# Side-chain replacements in a minibinder against a Blastococcus GIY-YIG protein

The surface covered by the binder is a largely hydrophobic helical face, flanked by strands and loops, on a GIY-YIG domain-containing protein from Blastococcus sp. DSM 46786. The binder has 69 residues and meets this surface mainly through its first and third helices. All structures and binding outcomes described here are computed, not measured.

Target sequence: MRCVEVVGIDARLTFEVRHRISWNPRFRRYELSPELVAGPGVYRIVLWPNVFYVGEGKDLAARIRGHLRRKGSRTSPVRLALDRARAAGGDERDLGQVEVVSMTATADQLQPTADYELLEFVPVTRALLPDNVYTRLTIEGLALAVSVEMWPSGRCLNRLTRDGEGMRYLK

Starting binder sequence: MKEDFYFNLALLEAFAEALGISDNEEFRAAVREAREAIEKSGDEEENEAILRRAVEVLIRYVRERRRRR

Predicted starting complex, target first:
Amino acid sequence: MRCVEVVGIDARLTFEVRHRISWNPRFRRYELSPELVAGPGVYRIVLWPNVFYVGEGKDLAARIRGHLRRKGSRTSPVRLALDRARAAGGDERDLGQVEVVSMTATADQLQPTADYELLEFVPVTRALLPDNVYTRLTIEGLALAVSVEMWPSGRCLNRLTRDGEGMRYLK
Amino acid sequence: MKEDFYFNLALLEAFAEALGISDNEEFRAAVREAREAIEKSGDEEENEAILRRAVEVLIRYVRERRRRR
Repeated sequence: MRCVEVVGIDARLTFEVRHRISWNPRFRRYELSPELVAGPGVYRIVLWPNVFYVGEGKDLAARIRGHLRRKGSRTSPVRLALDRARAAGGDERDLGQVEVVSMTATADQLQPTADYELLEFVPVTRALLPDNVYTRLTIEGLALAVSVEMWPSGRCLNRLTRDGEGMRYLK
Repeated sequence: MKEDFYFNLALLEAFAEALGISDNEEFRAAVREAREAIEKSGDEEENEAILRRAVEVLIRYVRERRRRR
């Protein structure tokens, strides 16, 4: 008999710095160094000293590059915050960073014993892979919640409603 | 599929408890709705939306609690 009961979850979020954000005055654009890794995932953009945005996507490179471009009325709040930071005298060589967010979880799972006569809880460690949409949504939400909770002076750019009005989407 | 949904929902509940909001009735209702939906074998996009709503409830209460401090 196969059991899927899971208890005792212990989970770890990791925010790995992958790229620095800078302004290229010759080409008049924001740039990442080193270049973005393609693929699905969850990311946090941090703009110094205390601004952040959390997002997810099937193509991280495309999503993050989209935040860096002007798109008229659809320009990302990340781009607008970068423009403000530069206008306020921010260091154009280091305006912020992009972090890739990942999660591992350890839980006890009910499984048959070797002889299949009894059931026992067995520790299972699981890397939560970003290919799975449920996984991306969960990691994104938890990353956002942790960022809000653990950074009191932080200023969140994610579009959420005020004071109990309905929630928008996480991106 | 269903296993991934249940695991991520359990993970969301564990974090809500660690953050001290597991007793929030709106969040508990969203989790109940999610469990009922997956038992009905609803379509994947609907299940995604239901999970997203539970996540959004969690985030809203974290932000509201922060603002009240």

Binder helix 1 runs past the target's I9, M103, R126 and L128, while binder helix 3 follows the target's helical face from V133 to E149. Each round makes replacements in the current lead, initially the starting binder, and is compared with that lead.

## Round 1: F5→W and V55→E

The F5→W, V55→E variant is predicted to be far less able to bind the target. In the lead, binder F5 rests on target Y134 and binder V55 covers target G141. The variant cannot be placed reliably, so its contacts are unknown. Burying a carboxylate against glycine is plausibly costly, although the larger ring may also contribute. The starting binder remains the lead.

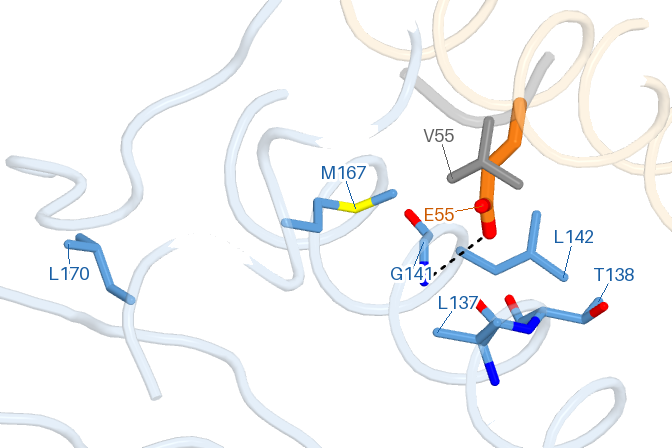
Binder V55→E near target L137, T138, G141 and L142, with the old side chain in gray, the new one in orange and target residues in blue. In every panel, a dashed line is a polar contact in that particular model; the description keeps to bonds found in a majority of the models.

## Round 2: L11→I and V55→I

The predicted effect of L11→I with V55→I on binding is favorable. In helix 1, I11 keeps target M103 but exchanges target I9, T138 and L142 for A105 and L128. In helix 3, I55 still covers target G141 and also reaches L137. Its extra carbon may fill the space over the glycine better, though neither replacement is isolated. Both are carried forward.

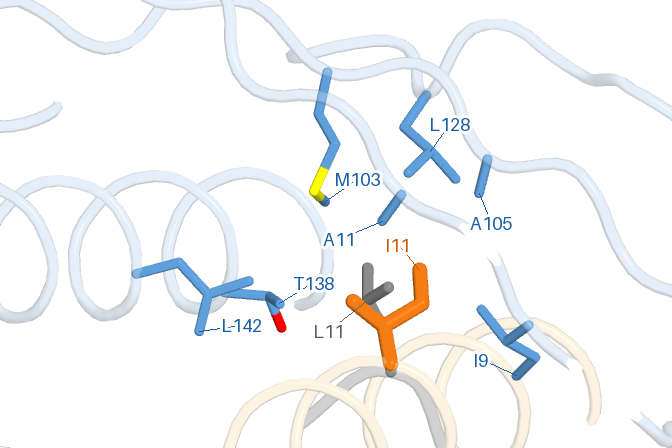
Binder L11→I among target I9, M103, A105, L128, T138 and L142.

## Round 3: L51→W and R60→K

Under L51→W and R60→K, modelled binding is severely impaired. Binder L51 lies against target Y134; tryptophan adds L137 and hydrogen bonds to T138 and the Y134 backbone. However, binder N8 and N47 lose contact with that tyrosine, suggesting that the indole crowds its neighbors. Binder K60 leaves the like-charged target R162 and only grazes L160. Neither is kept.

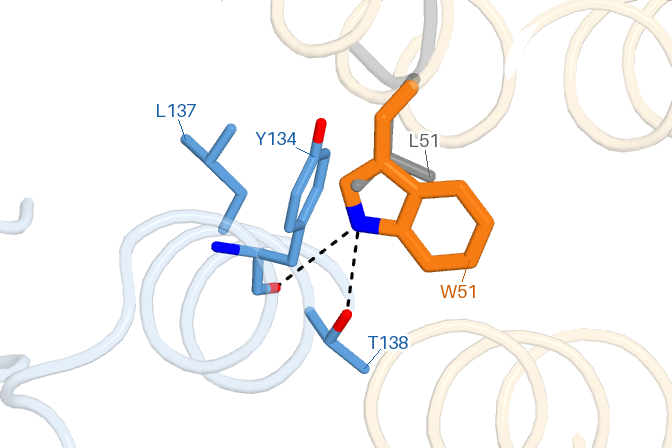
Binder L51→W beside target Y134, L137 and T138.

## Round 4: D4→E and R63→Q

D4→E with R63→Q has essentially no effect on predicted binding. The longer binder E4 trades a hydrogen bond to target N132 for a salt bridge with R126. Binder Q63 retains only a faint version of the arginine's contact with target V148. The changes may offset each other, or both may matter little. The lead is unchanged.

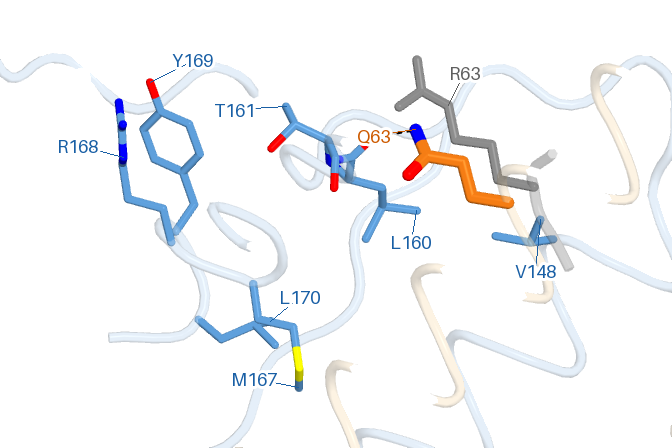
Binder R63→Q near target V148, L160 and M167.

## Round 5: E44→S and I55→Y

With E44→S and I55→Y in place, the binder is expected to bind much more loosely. Binder position 44 is marginal to the interface with either side chain. Binder Y55 stays over target G141 but shifts from L137 to T138 and L142, while binder N8 loses a hydrogen bond to target T135. The ring is probably too bulky for this close approach of helices. Both are discarded.

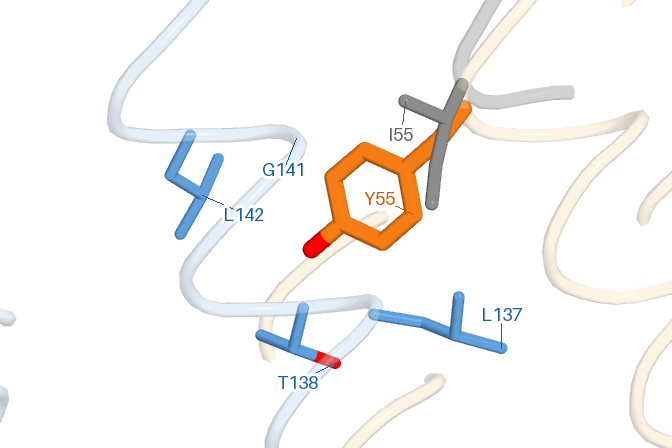
Binder I55→Y against target L137, T138, G141 and L142.

## Round 6: F7→T and R63→V

The F7→T, R63→V variant is predicted to be better able to bind. Binder F7 lies across target R126 and L128, which threonine only brushes. Binder V63 contacts target L160 in place of V148, and binder N8 gains contact with target T135. Smaller side chains may let the helices settle, and valine suits the nonpolar L160, but the credit cannot be divided. This variant becomes the lead.

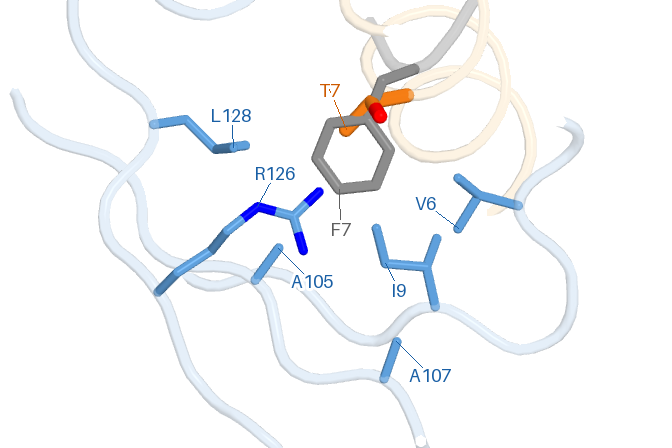
Binder F7→T near target I9, R126 and L128.

## Round 7: F15→L and R35→Y

The computed effect of F15→L with R35→Y is strongly unfavorable. Binder F15 spans target A11 and L142, whereas leucine reaches only L142, and binder I55 loses target G141. Binder position 35, in helix 2, makes no lasting target contact as either residue. An underfilled hydrophobic site at position 15 is the likelier cause, and the lead stands.

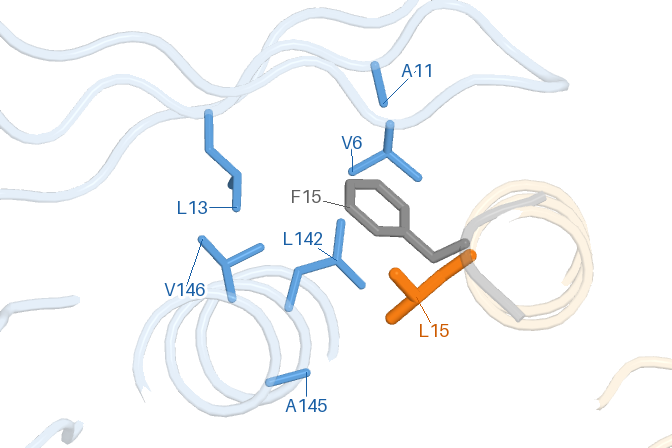
Binder F15→L near target A11, L13 and L142.

## Round 8: M1→Y and F15→W

Predicted binding under M1→Y and F15→W is impaired. At the binder's N-terminus, tyrosine largely gives up the methionine's contact with target Y134. Binder W15 keeps target A11 and L142, adds L13 and V146, and hydrogen bonds to the A11 backbone. Binder E56 and I59 meanwhile lose target Y169, so the larger ring may shift the binder's seating. Neither replacement is retained.

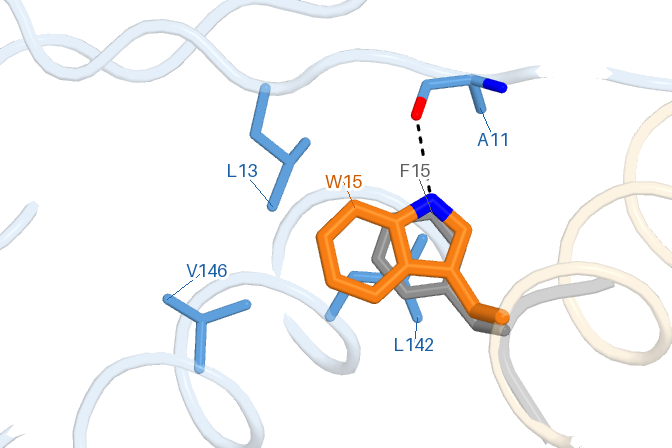
Binder F15→W among target A11, L13, L142 and V146.

## Round 9: F5→Q, I11→K, F15→L and E44→W

Together, F5→Q, I11→K, F15→L and E44→W greatly weaken predicted binding. The binder takes a different pose. Its Q5 leaves target Y134, which its W44 now touches. Binder K11 abandons the target's I9, A11, M103 and L128 for N132, and binder L15 moves to target L128 and T138. A charge in that hydrophobic cluster could explain the rearrangement, though no single cause is isolated. The lead stands.

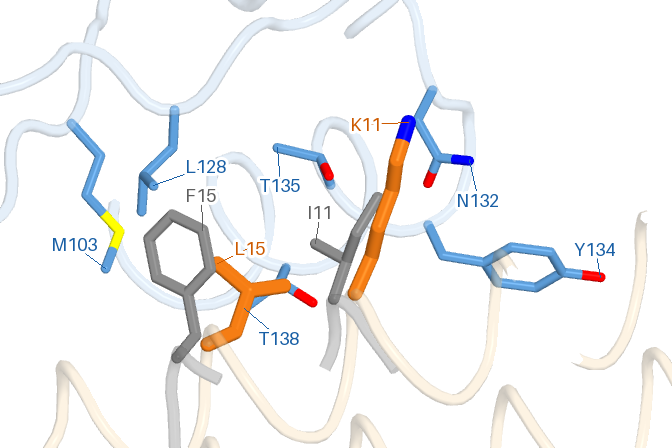
Binder F15→L and I11→K near target M103, L128, N132 and T138, with the old binder laid onto the new pose.

## Round 10: I11→L and E56→D

Given I11→L and E56→D, the binder is expected to bind about as before. Binder L11 keeps target I9 and L128 but loses A11 and M103. Binder D56 stays against target Y169 and adds M167. Tolerance of leucine hints that the gain in round 2 owes more to I55, although the background now differs. Neither change is kept.

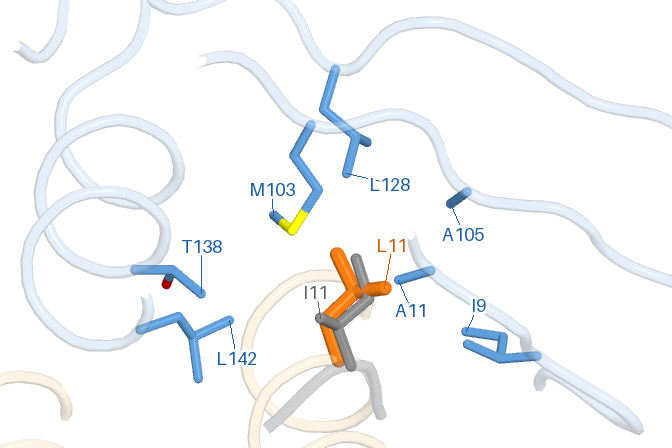
Binder I11→L among target I9, A11, M103 and L128.

## Round 11: D4→E, A14→Y, E56→D and L58→I

The variant combining D4→E, A14→Y, E56→D and L58→I is predicted to be better able to bind. Binder E4 forms a salt bridge with target R126. Where alanine hardly reaches target I9, binder Y14 covers target I9, D10 and A11. Binder D56 and I58 make only glancing contacts, but binder L12 now meets target T138 and L142. Broader coverage by helix 1 may explain the gain, with no replacement individually credited. All four enter the lead.

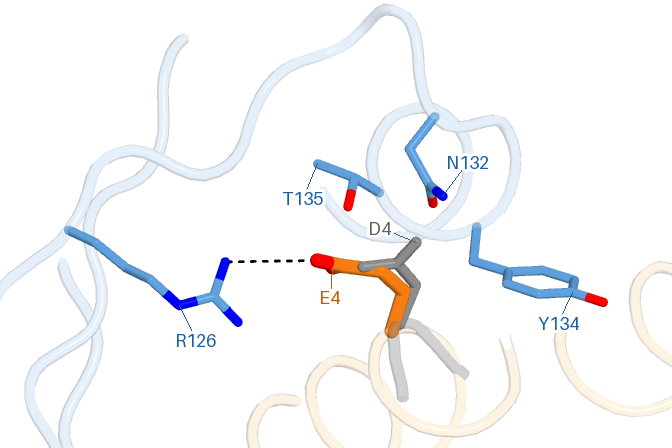
Binder D4→E near target R126 and N132.

## Round 12: T7→Q and E44→D

The predicted effect of T7→Q with E44→D is essentially null. Binder T7 hydrogen bonds to target R126 in the current lead, whereas glutamine lies against L128, and the salt bridge from binder E4 also disappears. The shorter binder D44 loses target V133. These peripheral contacts appear dispensable, and the lead is unchanged.

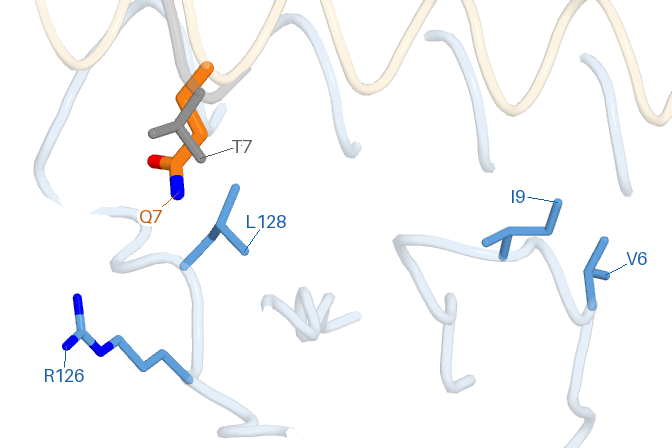
Binder T7→Q near target R126 and L128.

## Round 13: E4→Q and A10→I

Under E4→Q and A10→I, modelled binding is preserved. The neutral binder Q4 keeps target N132 but cannot form the R126 salt bridge. Binder I10 touches target I9, where alanine touches both V6 and I9. The ion pair again seems to contribute little, perhaps because water competes for it. The lead is retained.

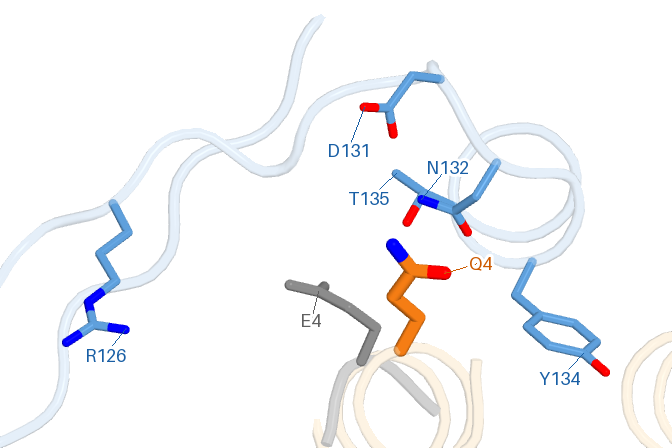
Binder E4→Q near target R126 and N132.

## Round 14: E4→T and Y14→V

E4→T with Y14→V has no appreciable effect on predicted binding. Binder T4 loses the bridge to target R126 and lies against N132 and Y134. Binder V14 keeps target I9 but not D10 or A11. The tyrosine's wider footprint thus seems unnecessary, which cautions against assigning it the gain in round 11. Neither is carried forward.

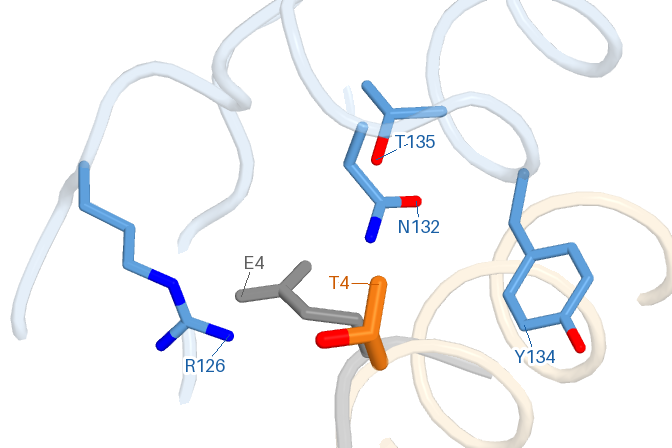
Binder E4→T near target R126, N132 and Y134.

## Round 15: N8→L and I59→W

With N8→L and I59→W in place, the binder is expected to bind far more loosely. Binder L8 occupies the asparagine's site but cannot make its hydrogen bonds to target T135 and T138. Binder W59 keeps target L144 while turning from G141 and L170 toward L160 and M167. Unpartnered threonine hydroxyls and an oversized ring are both plausible causes. The lead stands.

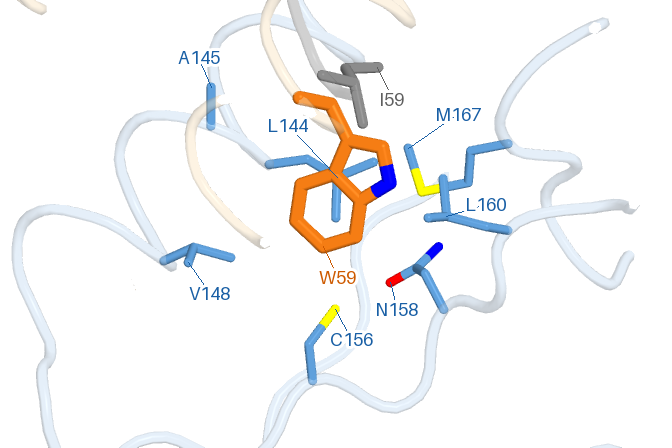
Binder I59→W near target L144, L160 and M167.

## Round 16: E48→L and I55→Y

The E48→L, I55→Y variant is predicted to be much less able to bind. Binder L48 keeps the glutamate's contacts with target V133 and Y134 but loses L137. Binder Y55 hydrogen bonds to target T138 yet no longer covers G141. Tyrosine here accompanies a large loss with two different partner replacements, strengthening the inference that it does not fit. Both changes are dropped.

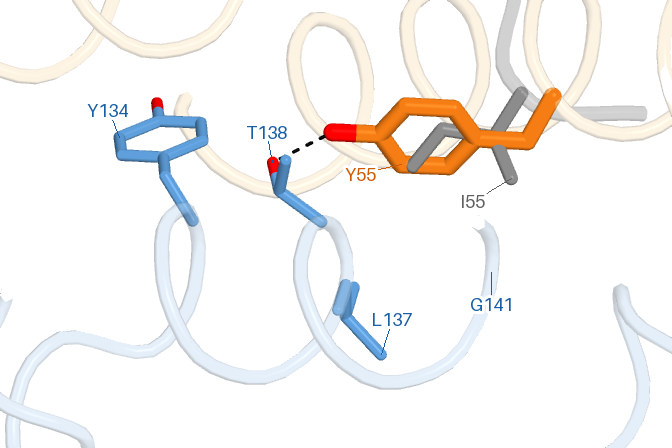
Binder I55→Y beside target L137, T138 and G141.

## Round 17: R52→E and R66→Y

The computed effect of R52→E with R66→Y is unfavorable. Binder E52 stays on target L137 and gains a salt bridge with R168. Binder R66 hydrogen bonds to the backbone of target W151, P152 and G154; tyrosine keeps only the P152 bond, though it still lies against V148 and P152. A guanidinium group probably serves this loop's carbonyls better than a lone hydroxyl. The lead is unchanged.

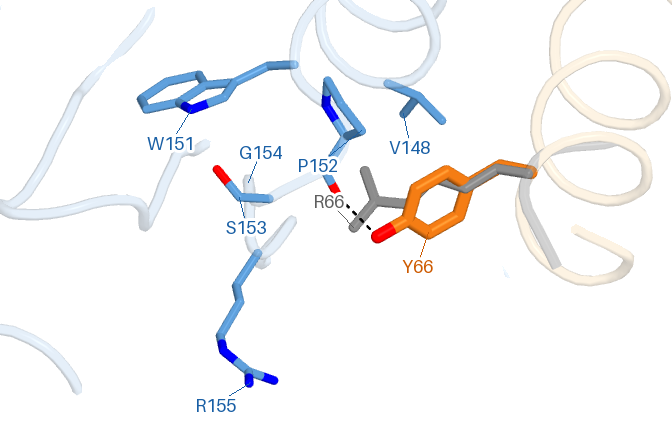
Binder R66→Y near target V148, W151, P152 and G154.

## Round 18: E3→A and I11→V

Predicted binding under E3→A and I11→V is preserved. Binder position 3 makes no persistent target contact either way. The shorter binder V11 holds target A11 and M103 but loses I9 and L128, the latter now touched by binder T7. This site appears to accept aliphatic side chains of differing size. Neither replacement is kept.

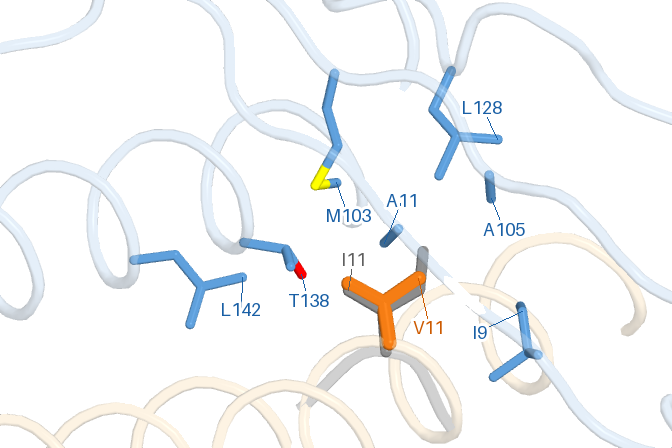
Binder I11→V among target I9, A11, M103 and L128.

## The resulting design and what the target favors

The best design overall is the lead from round 11, carrying D4→E, F7→T, L11→I, A14→Y, V55→I, E56→D, L58→I and R63→V. It is predicted to bind far better than the starting binder, with a confidently modelled interface.

Final binder sequence: MKEEFYTNLAILEYFAEALGISDNEEFRAAVREAREAIEKSGDEEENEAILRRAIDVIIRYVVERRRRR

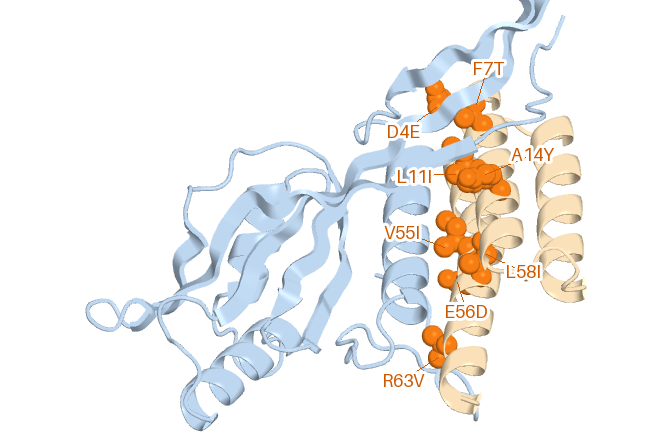
The final complex, with the target in pale blue, the binder in pale orange and side chains that differ from the start as orange spheres.

Because replacements are always made in groups, preferences at single positions are inferences. The predictions favor a hydrophobic center of closely matched size. In binder helix 1, this means isoleucine, leucine or valine at position 11, facing the target's M103 region, and phenylalanine at 15, between target A11 and L142. In binder helix 3, it means medium aliphatic residues: L51 on target Y134, I55 over G141 and I59 against L144.

Around that center, the predictions favor keeping binder F5 on target Y134, N8 paired with target T135 and T138, and R66 bonded to the target's W151–G154 backbone. The smaller binder residues T7 and V63 are favored as a pair. Binder positions 3, 4, 14, 44 and 56 tolerate variation, and the salt bridge to target R126 appears optional.

The predictions disfavor charge at binder position 11 or 55, large aromatic rings at 51, 55 or 59, and either leucine or tryptophan at 15. New hydrogen bonds or salt bridges do not rescue predicted binding in variants that appear to disturb the existing fit.